# Nanobody mutations against an Actinomycetota antibiotic biosynthesis monooxygenase

Target: MIRSVLYLRPCADAGAEIVDFYRRHRVLERAAQQDGCLGAELQLPTKGSGDVLVTALWRDADAYRGWLDNPVRAENADVLGYLVENFDAGVSGETYEVVLRVEPR

Starting nanobody (numbered sequentially): QVQLVESGGGLVQPGGSLRLSCAASGFSIINYVMNWYRQVPGQGLEWVTSILPNGTTLYADSVKGRFTVSRDNPKSTVSLQMNSLKPEDTGVYYCMARDDKDKKLTHWGQGTQVTVSS

Computed backbone of the complex, before any changes:
């Protein structure tokens, strides 16, 4: 089980604009339709400025690769490029193997 | 040398309309992300809307469907049409330009007051 974390540095505190982009284009909903996606979230920093996080959980690395290769992911990437510092249209998130998981009782 | 000047603010009754204008001088806006922010009394700055160099528009949920942003690159102006105004829209409206190449380069206007009151 793989967790992806994409770190988006907002231009001039453009965090709300990034949220609107994700909401308007339903980017997370479309990622959640990808085979092997177990959920996706967008996070804002709770204090001050900082990165916007795009996080998702994947059954395995192949499921995440399937999302990276999905043409839907590249739609409107130029819009995100206006909102994020040092944006590369080919950028992908960091991935982590989930080695310990605890559910609340 | 570089300047943004907002105009078109004023006093309007609830349900009324205003059109704000932002005029840039000393630079071309063609490669700039153009933004409107507002400062509501007792609160910090709130993002209202953006219009990108490619013409894409983004809106805060609180103004979506009521406000329309547009740009005129040859005239170096940005407009904000505000319809169905509410008391909650009261504040100082600021135009802000952000360079897409030097993404830390920003220019701010001085603001224009919008008051929505009976």
């Amino acid at each position: 089980m793989i967790r992806s974390v994409l770190y988006l540095r907002p231009c001039a505190d453009a965090g709300a604009e990034i949220v609107d982009f994700y909401r308007r284009h339903r980017v997370l909903e479309r990622a959640a339709q990808q085979d092997g996606c177990l959920g996706a979230e967008l996070q804002l920093p709770t204090k001050g400025s900082g990165d916007v996080l795009v996080t998702a959980l994947w059954r395995d690395a192949d499921a995440y690769r399937g999302w990276l290769d999905n043409p839907v992911r590249a739609e409107n990437a130029d819009v995100l490029g206006y909102l994020v510092e040092n944006f590369d249209a080919g950028v992908s998130g960091e991935t982590y193997e989930v080695v310990l998981r605890v559910e609340p009782r | 040398q570089v300047q943004l000047v907002e105009s078109g603010g004023g006093l309007v009754q609830p349900g009324g309309s205003l059109r704000l204008s932002c005029a840039a001088s000393g630079f071309s806006i063609i490669n700039y992300v153009m933004n409107w922010y507002r400062q509501v009394p007792g609160q910090g700055l709130e993002w209202v809307t953006s219009i990108l160099p490619n013409g894409t528009t983004l809106y805060a949920d609180s103004v979506k469907g009521r406000f329309t942003v547009s740009r005129d690159n040859p005239k170096s102006t940005v407009s904000l049409q505000m319809n169905s105004l509410k008391p909650e829209d009261t504040g100082v409206y600021y135009c802000m330009a952000r360079d897409d190449k030097d993404k830390k380069l920003t220019h701010w206007g001085q603001g224009t007051q919008v008051t929505v009151s009976s």

All structures, and all judgments of how a mutation affected binding, were computed rather than measured.

## P53W

Pro53, in the binder's CDR2, rested against target Tyr82. In the prediction, P53W looked like a long step backward. The nanobody could not be placed reliably, perhaps because tryptophan crowded the site or the loop needed proline's rigidity.

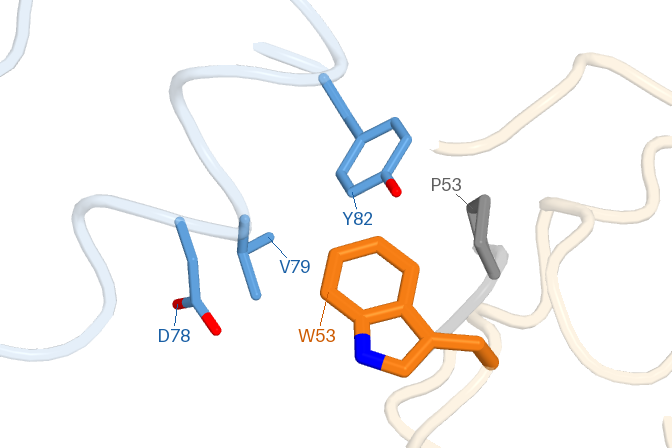
P53W near target Asp78, Val79 and Tyr82, with the old side chain gray, the new one orange and target residues blue. Here and below, any dashes link polar atoms that lie close in one sampled model; the discussion ignores those that don't recur across predictions.

## L52M and N54M

Binder Leu52 contacted target Val79 and Tyr82, while Asn54 touched that tyrosine and hydrogen-bonded to target Asp78. The computed verdict on the pair was strongly detrimental. No dependable binding mode emerged; two flexible methionines may have fitted this patch poorly.

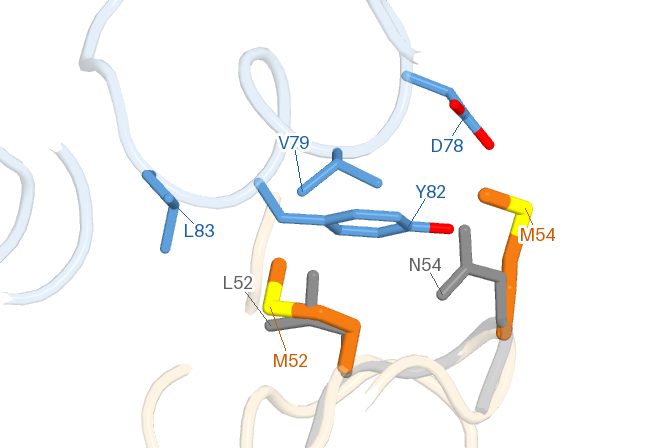
L52M and N54M, overlaid on the earlier pose, near target Asp78, Val79, Tyr82 and Leu83.

## D100S

Asp100, in CDR3, lay against target Tyr82. Compared with the starting design, D100S produced tighter predicted binding and was carried forward. Serine kept the contact, binder Leu58 additionally reached target Glu17 and Phe21, and Asn54 lost its bond to target Asp78. A small neutral group may have been easier than a carboxylate to accommodate beside the aromatic ring.

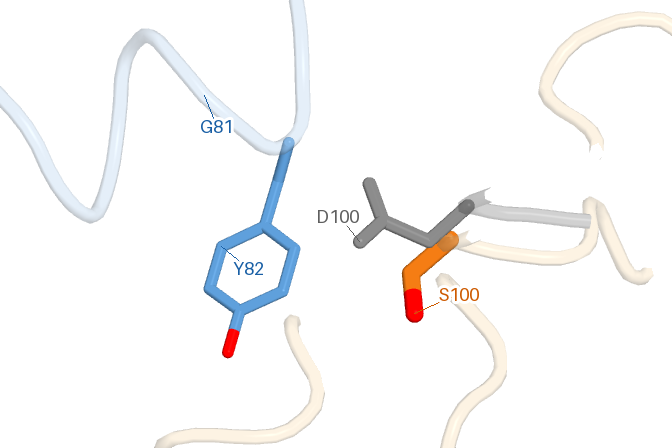
D100S beside target Gly81 and Tyr82.

## L52P and N54Y

Both binder residues touched target Tyr82, and Leu52 also met target Val79. With these mutations, much predicted affinity was lost. The complex could not be modelled with confidence. Proline may have distorted CDR2, or tyrosine may have been too large.

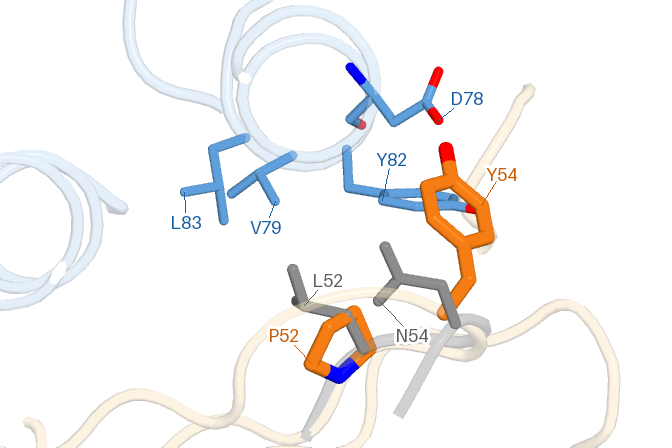
L52P and N54Y, overlaid on the earlier pose, near target Asp78, Val79, Tyr82 and Leu83.

## L58F and Y59G

In CDR2, Leu58 contacted target Glu17, Asp20, Phe21 and Leu83, and the Tyr59 backbone bonded to target Asp20. The variant was expected to bind far worse. Phe58 traded target Glu17 and Leu83 for Arg24 and Val79, Gly59 lost the backbone bond, and binder Asn54 and Thr56 lost their packing. New contacts with target Asp13 and Glu85 apparently did not offset the disturbance to CDR2.

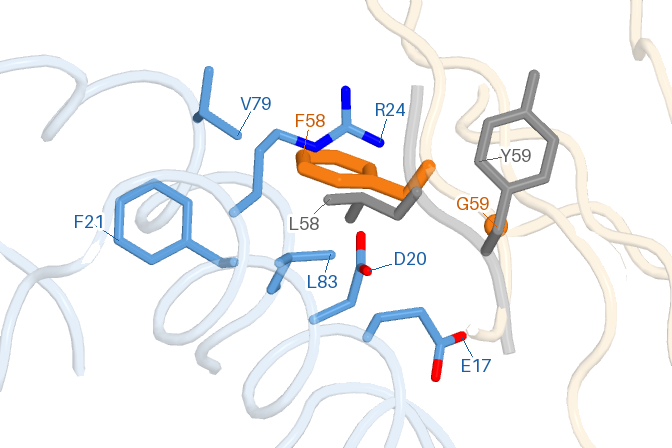
L58F and Y59G among target Glu17, Asp20, Phe21, Arg24, Val79 and Leu83.

## Y59S, D102N and T106I

Binder Tyr59 bonded through its backbone to target Asp20; Asp102 and Thr106, in CDR3, had no steady contacts. This candidate looked like a predicted improvement, and all three mutations were kept. Ser59 preserved the backbone bond and added a hydrogen bond to target Arg24, Ile106 grazed target Ala12, and Asn102 still lacked a partner. A smaller residue at 59 may have helped, although no mutation was isolated.

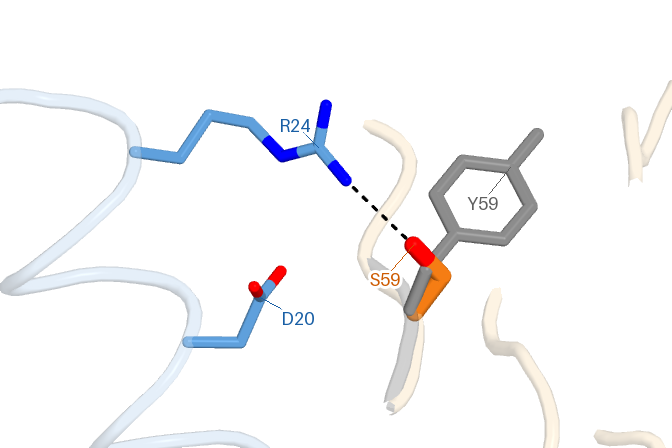
Y59S beside target Asp20 and Arg24.

## P53M, N54W and K103T

Binder Pro53 and Asn54 lay on target Tyr82. Lys103, in CDR3, touched target Cys11 and bonded to the backbone of target Gly81 and Val84. The combination was computed to be strongly detrimental. Its placement was uncertain; threonine probably lacked lysine's reach, and the larger CDR2 residues may have crowded the target.

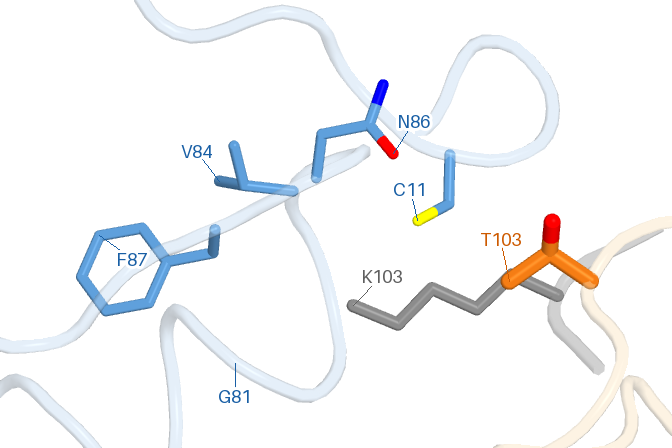
K103T, overlaid on the earlier pose, near target Cys11, Gly81, Val84, Asn86 and Phe87.

## T56I and S100K

Binder Thr56 contacted target Val79, and Ser100 contacted target Tyr82. Relative to the best design so far, the pair gave looser predicted binding. Ile56 only brushed target His25 and Val79, while Lys100 kept its contact. Poorer packing at 56 or the return of a charge at 100 could have been responsible.

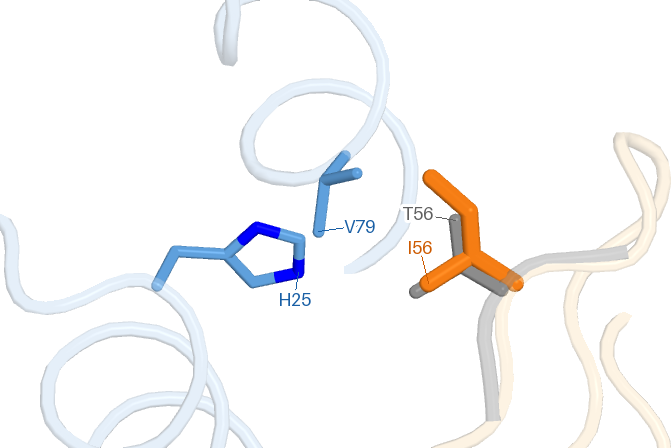
T56I near target His25 and Val79.

## S50T and T57I

In CDR2, Ser50 and Thr57 made only glancing contact with target Glu17 and Arg24, respectively. As a result of the mutations, predicted affinity was gained, and both were retained. Thr50 remained marginal, but the Ile57 backbone bonded to target Arg24, which lost its bond to binder Ser59. The two side chains may have settled the loop in a more favorable position.

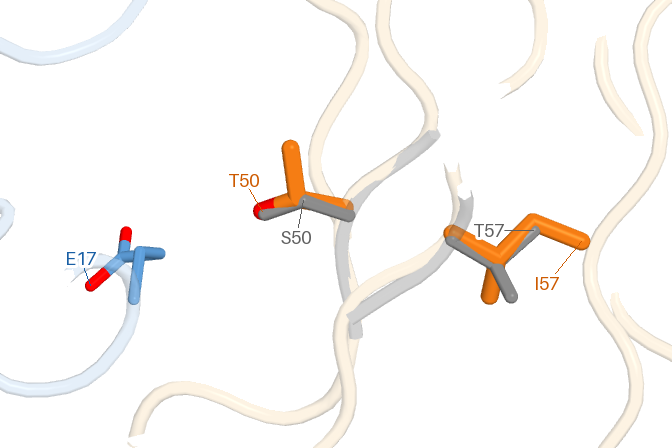
S50T and T57I, shown with target Glu17.

## N54T

Binder Asn54 rested on target Tyr82. The N54T variant was expected to bind about equally well and was not kept. Threonine maintained that contact, although binder Thr56 lost target Val79. The position seemed to tolerate another small, neutral polar residue.

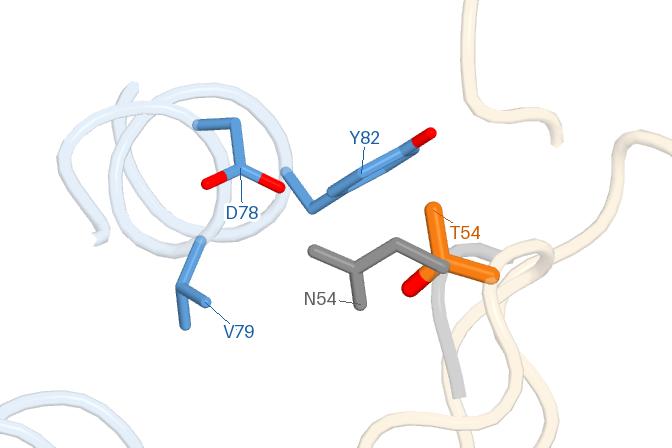
N54T near target Asp78, Val79 and Tyr82.

## I57T, S59Y and S100K

The backbones of binder Ile57 and Ser59 bonded to target Arg24 and Asp20, respectively, and Ser100 touched target Tyr82. In the model, this candidate looked like a major setback. Thr57 lost its bond, while the other two positions kept their contacts. That loss plausibly contributed, as might the bulk of Tyr59 or the charge of Lys100.

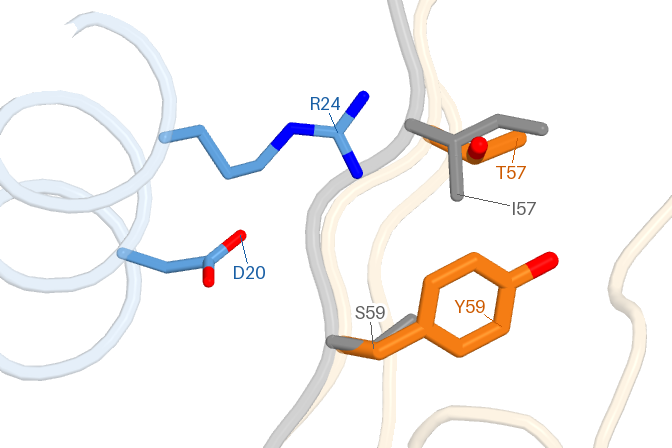
I57T and S59Y beside target Asp20 and Arg24.

## V33Y and I106P

Val33, in CDR1, contacted target Tyr82, and binder Ile106 grazed target Ala12. The computed verdict was severely detrimental. No trustworthy arrangement was found. Tyrosine may have overfilled the space around target Tyr82, or proline may have bent the base of CDR3.

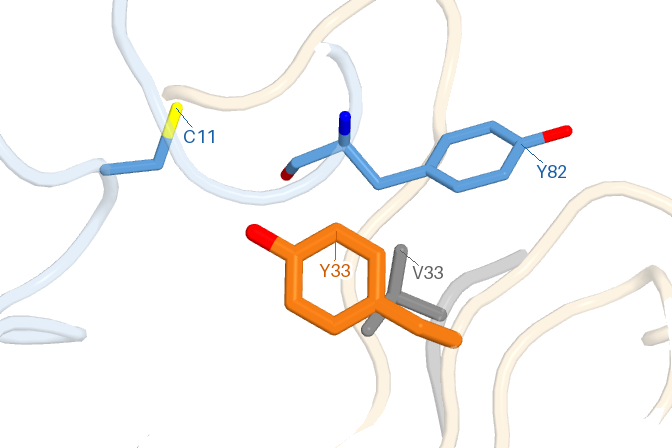
V33Y near target Cys11 and Tyr82.

## S59G

Binder Ser59 bonded to target Asp20 through its backbone. Against the best design so far, S59G produced equivalent predicted binding, and serine stayed. Glycine preserved the bond, though binder Thr56 lost target Val79. The serine side chain therefore appeared dispensable here.

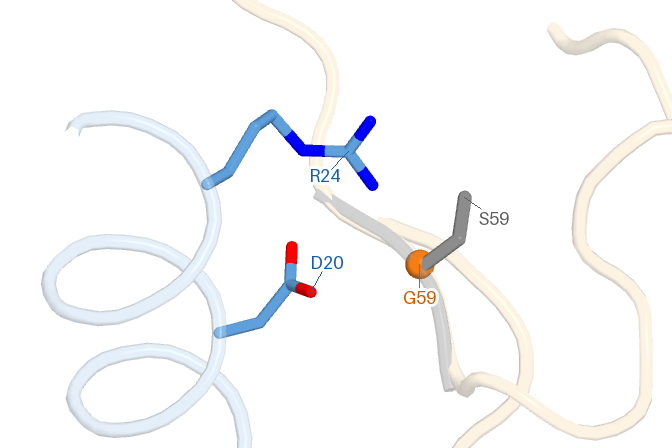
S59G beside target Asp20 and Arg24.

## L58F

Binder Leu58 sat among target Glu17, Asp20, Phe21 and Leu83. With L58F alone, predicted affinity was lost. Phenylalanine kept these neighbors and added target Arg24 and Val79. Target Glu17 bonded to binder Trp47 and Thr50 instead of Tyr37, while Trp47 lost target Asp20 and Asn54 lost target Tyr82. The larger ring seemingly gained contacts at the expense of the surrounding fit.

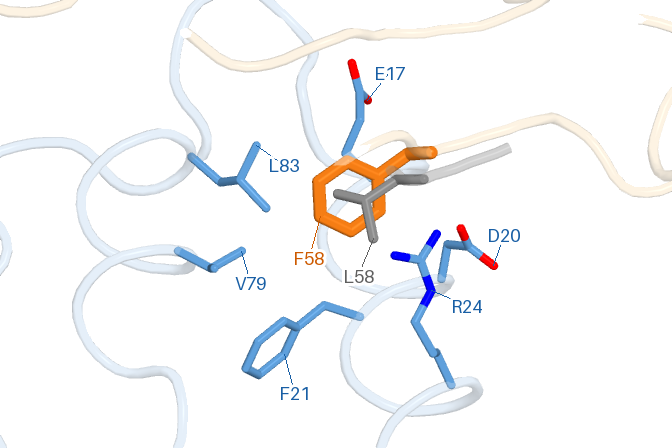
L58F among target Glu17, Asp20, Phe21, Arg24, Val79 and Leu83.

## I57D, R98F and K103I

The binder's Ile57 backbone bonded to target Arg24. In CDR3, Arg98 and Lys103 touched target Cys11 and bonded to the target backbone, the former at Tyr82 and the latter at Gly81 and Val84. The variant was predicted to bind much worse. Its position on the target was unresolved, possibly because phenylalanine and isoleucine side chains cannot donate those hydrogen bonds.

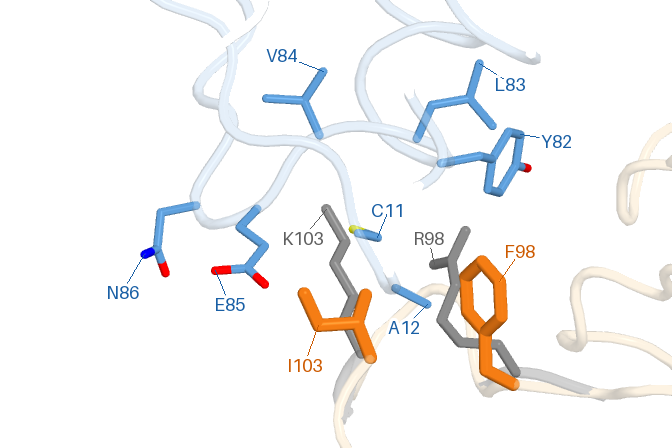
R98F and K103I, overlaid on the earlier pose, near target Cys11, Ala12, Tyr82 and Val84.

## N54D, R98E and S100I

Binder Asn54 and Ser100 lay against target Tyr82, whose backbone bonded to binder Arg98. The prediction made this look like a large step backward. The nanobody adopted a different pose: Asp54 bonded to target Arg24 and His25, Glu98 bonded to target Tyr82, and Ile100 contacted target Asp78, Val79 and Tyr82. Reversing the charge at 98 may have removed an anchor, though its effect was not isolated.

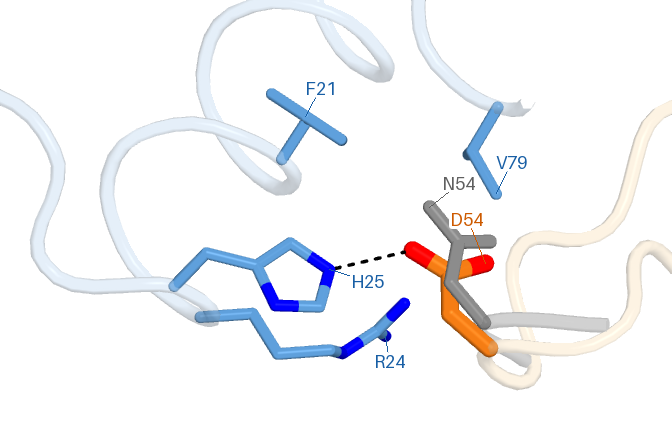
N54D, with the old binder overlaid on the new pose, near target Phe21, Arg24, His25 and Val79.

## L58I and K103R

Binder Leu58 contacted target Glu17, Asp20, Phe21 and Leu83, and Lys103 touched target Cys11 and bonded to the backbone of target Gly81 and Val84. This pair was computed to be strongly detrimental. Although both mutations were conservative, no reliable complex emerged, suggesting that exact shape mattered at one or both sites.

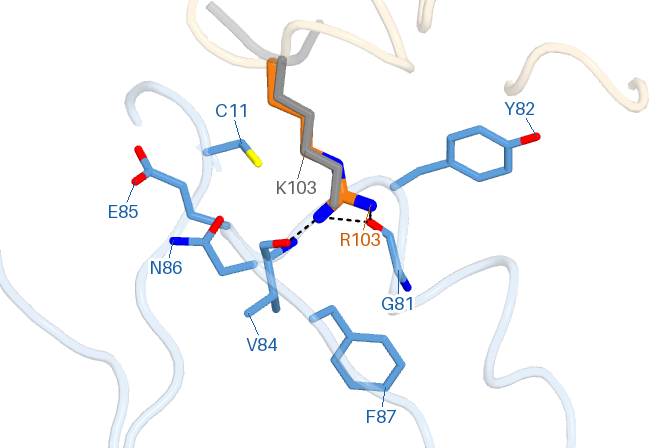
K103R near target Cys11, Gly81, Tyr82, Val84 and Phe87.

## What the predictions favored

The best design overall carried S50T, T57I, Y59S, D100S, D102N and T106I. It was predicted to bind far better than the start, with moderate confidence in its interface.

Final nanobody: QVQLVESGGGLVQPGGSLRLSCAASGFSIINYVMNWYRQVPGQGLEWVTTILPNGTILSADSVKGRFTVSRDNPKSTVSLQMNSLKPEDTGVYYCMARDSKNKKLIHWGQGTQVTVSS

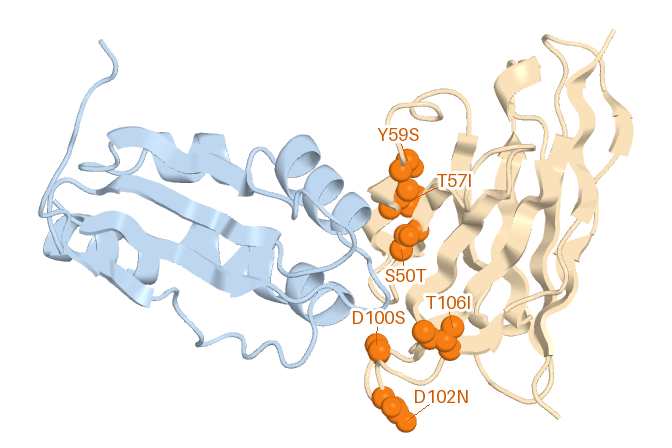
The final complex, with the target pale blue, the binder pale orange and side chains differing from the start as orange spheres.

Target Tyr82 was surrounded by binder Val33, Leu52, Pro53, Asn54 and Ser100. Here the predictions favored compact residues: nonpolar ones at 33, 52 and 53, asparagine or threonine at 54, and serine at 100. Nearby, they favored keeping the long hydrogen-bond donors Arg98 and Lys103 against the target backbone, although these were only changed alongside other residues.

Along the target helix spanning Ala16 to Arg24, the models preferred leucine at binder position 58, a small residue at 59, and backbone bonds from 57 and 59. Framework Tyr37 bonded to target Glu17, Trp47 lay against the helix, and Asp61 and Lys64 formed salt bridges with target Arg23 and Asp20, respectively; these framework residues were never varied.

The predictions argued against phenylalanine at 58 and against candidates that put bulky residues around target Tyr82, placed lysine at 100, introduced proline at 52 or 106, or replaced Arg98 or Lys103.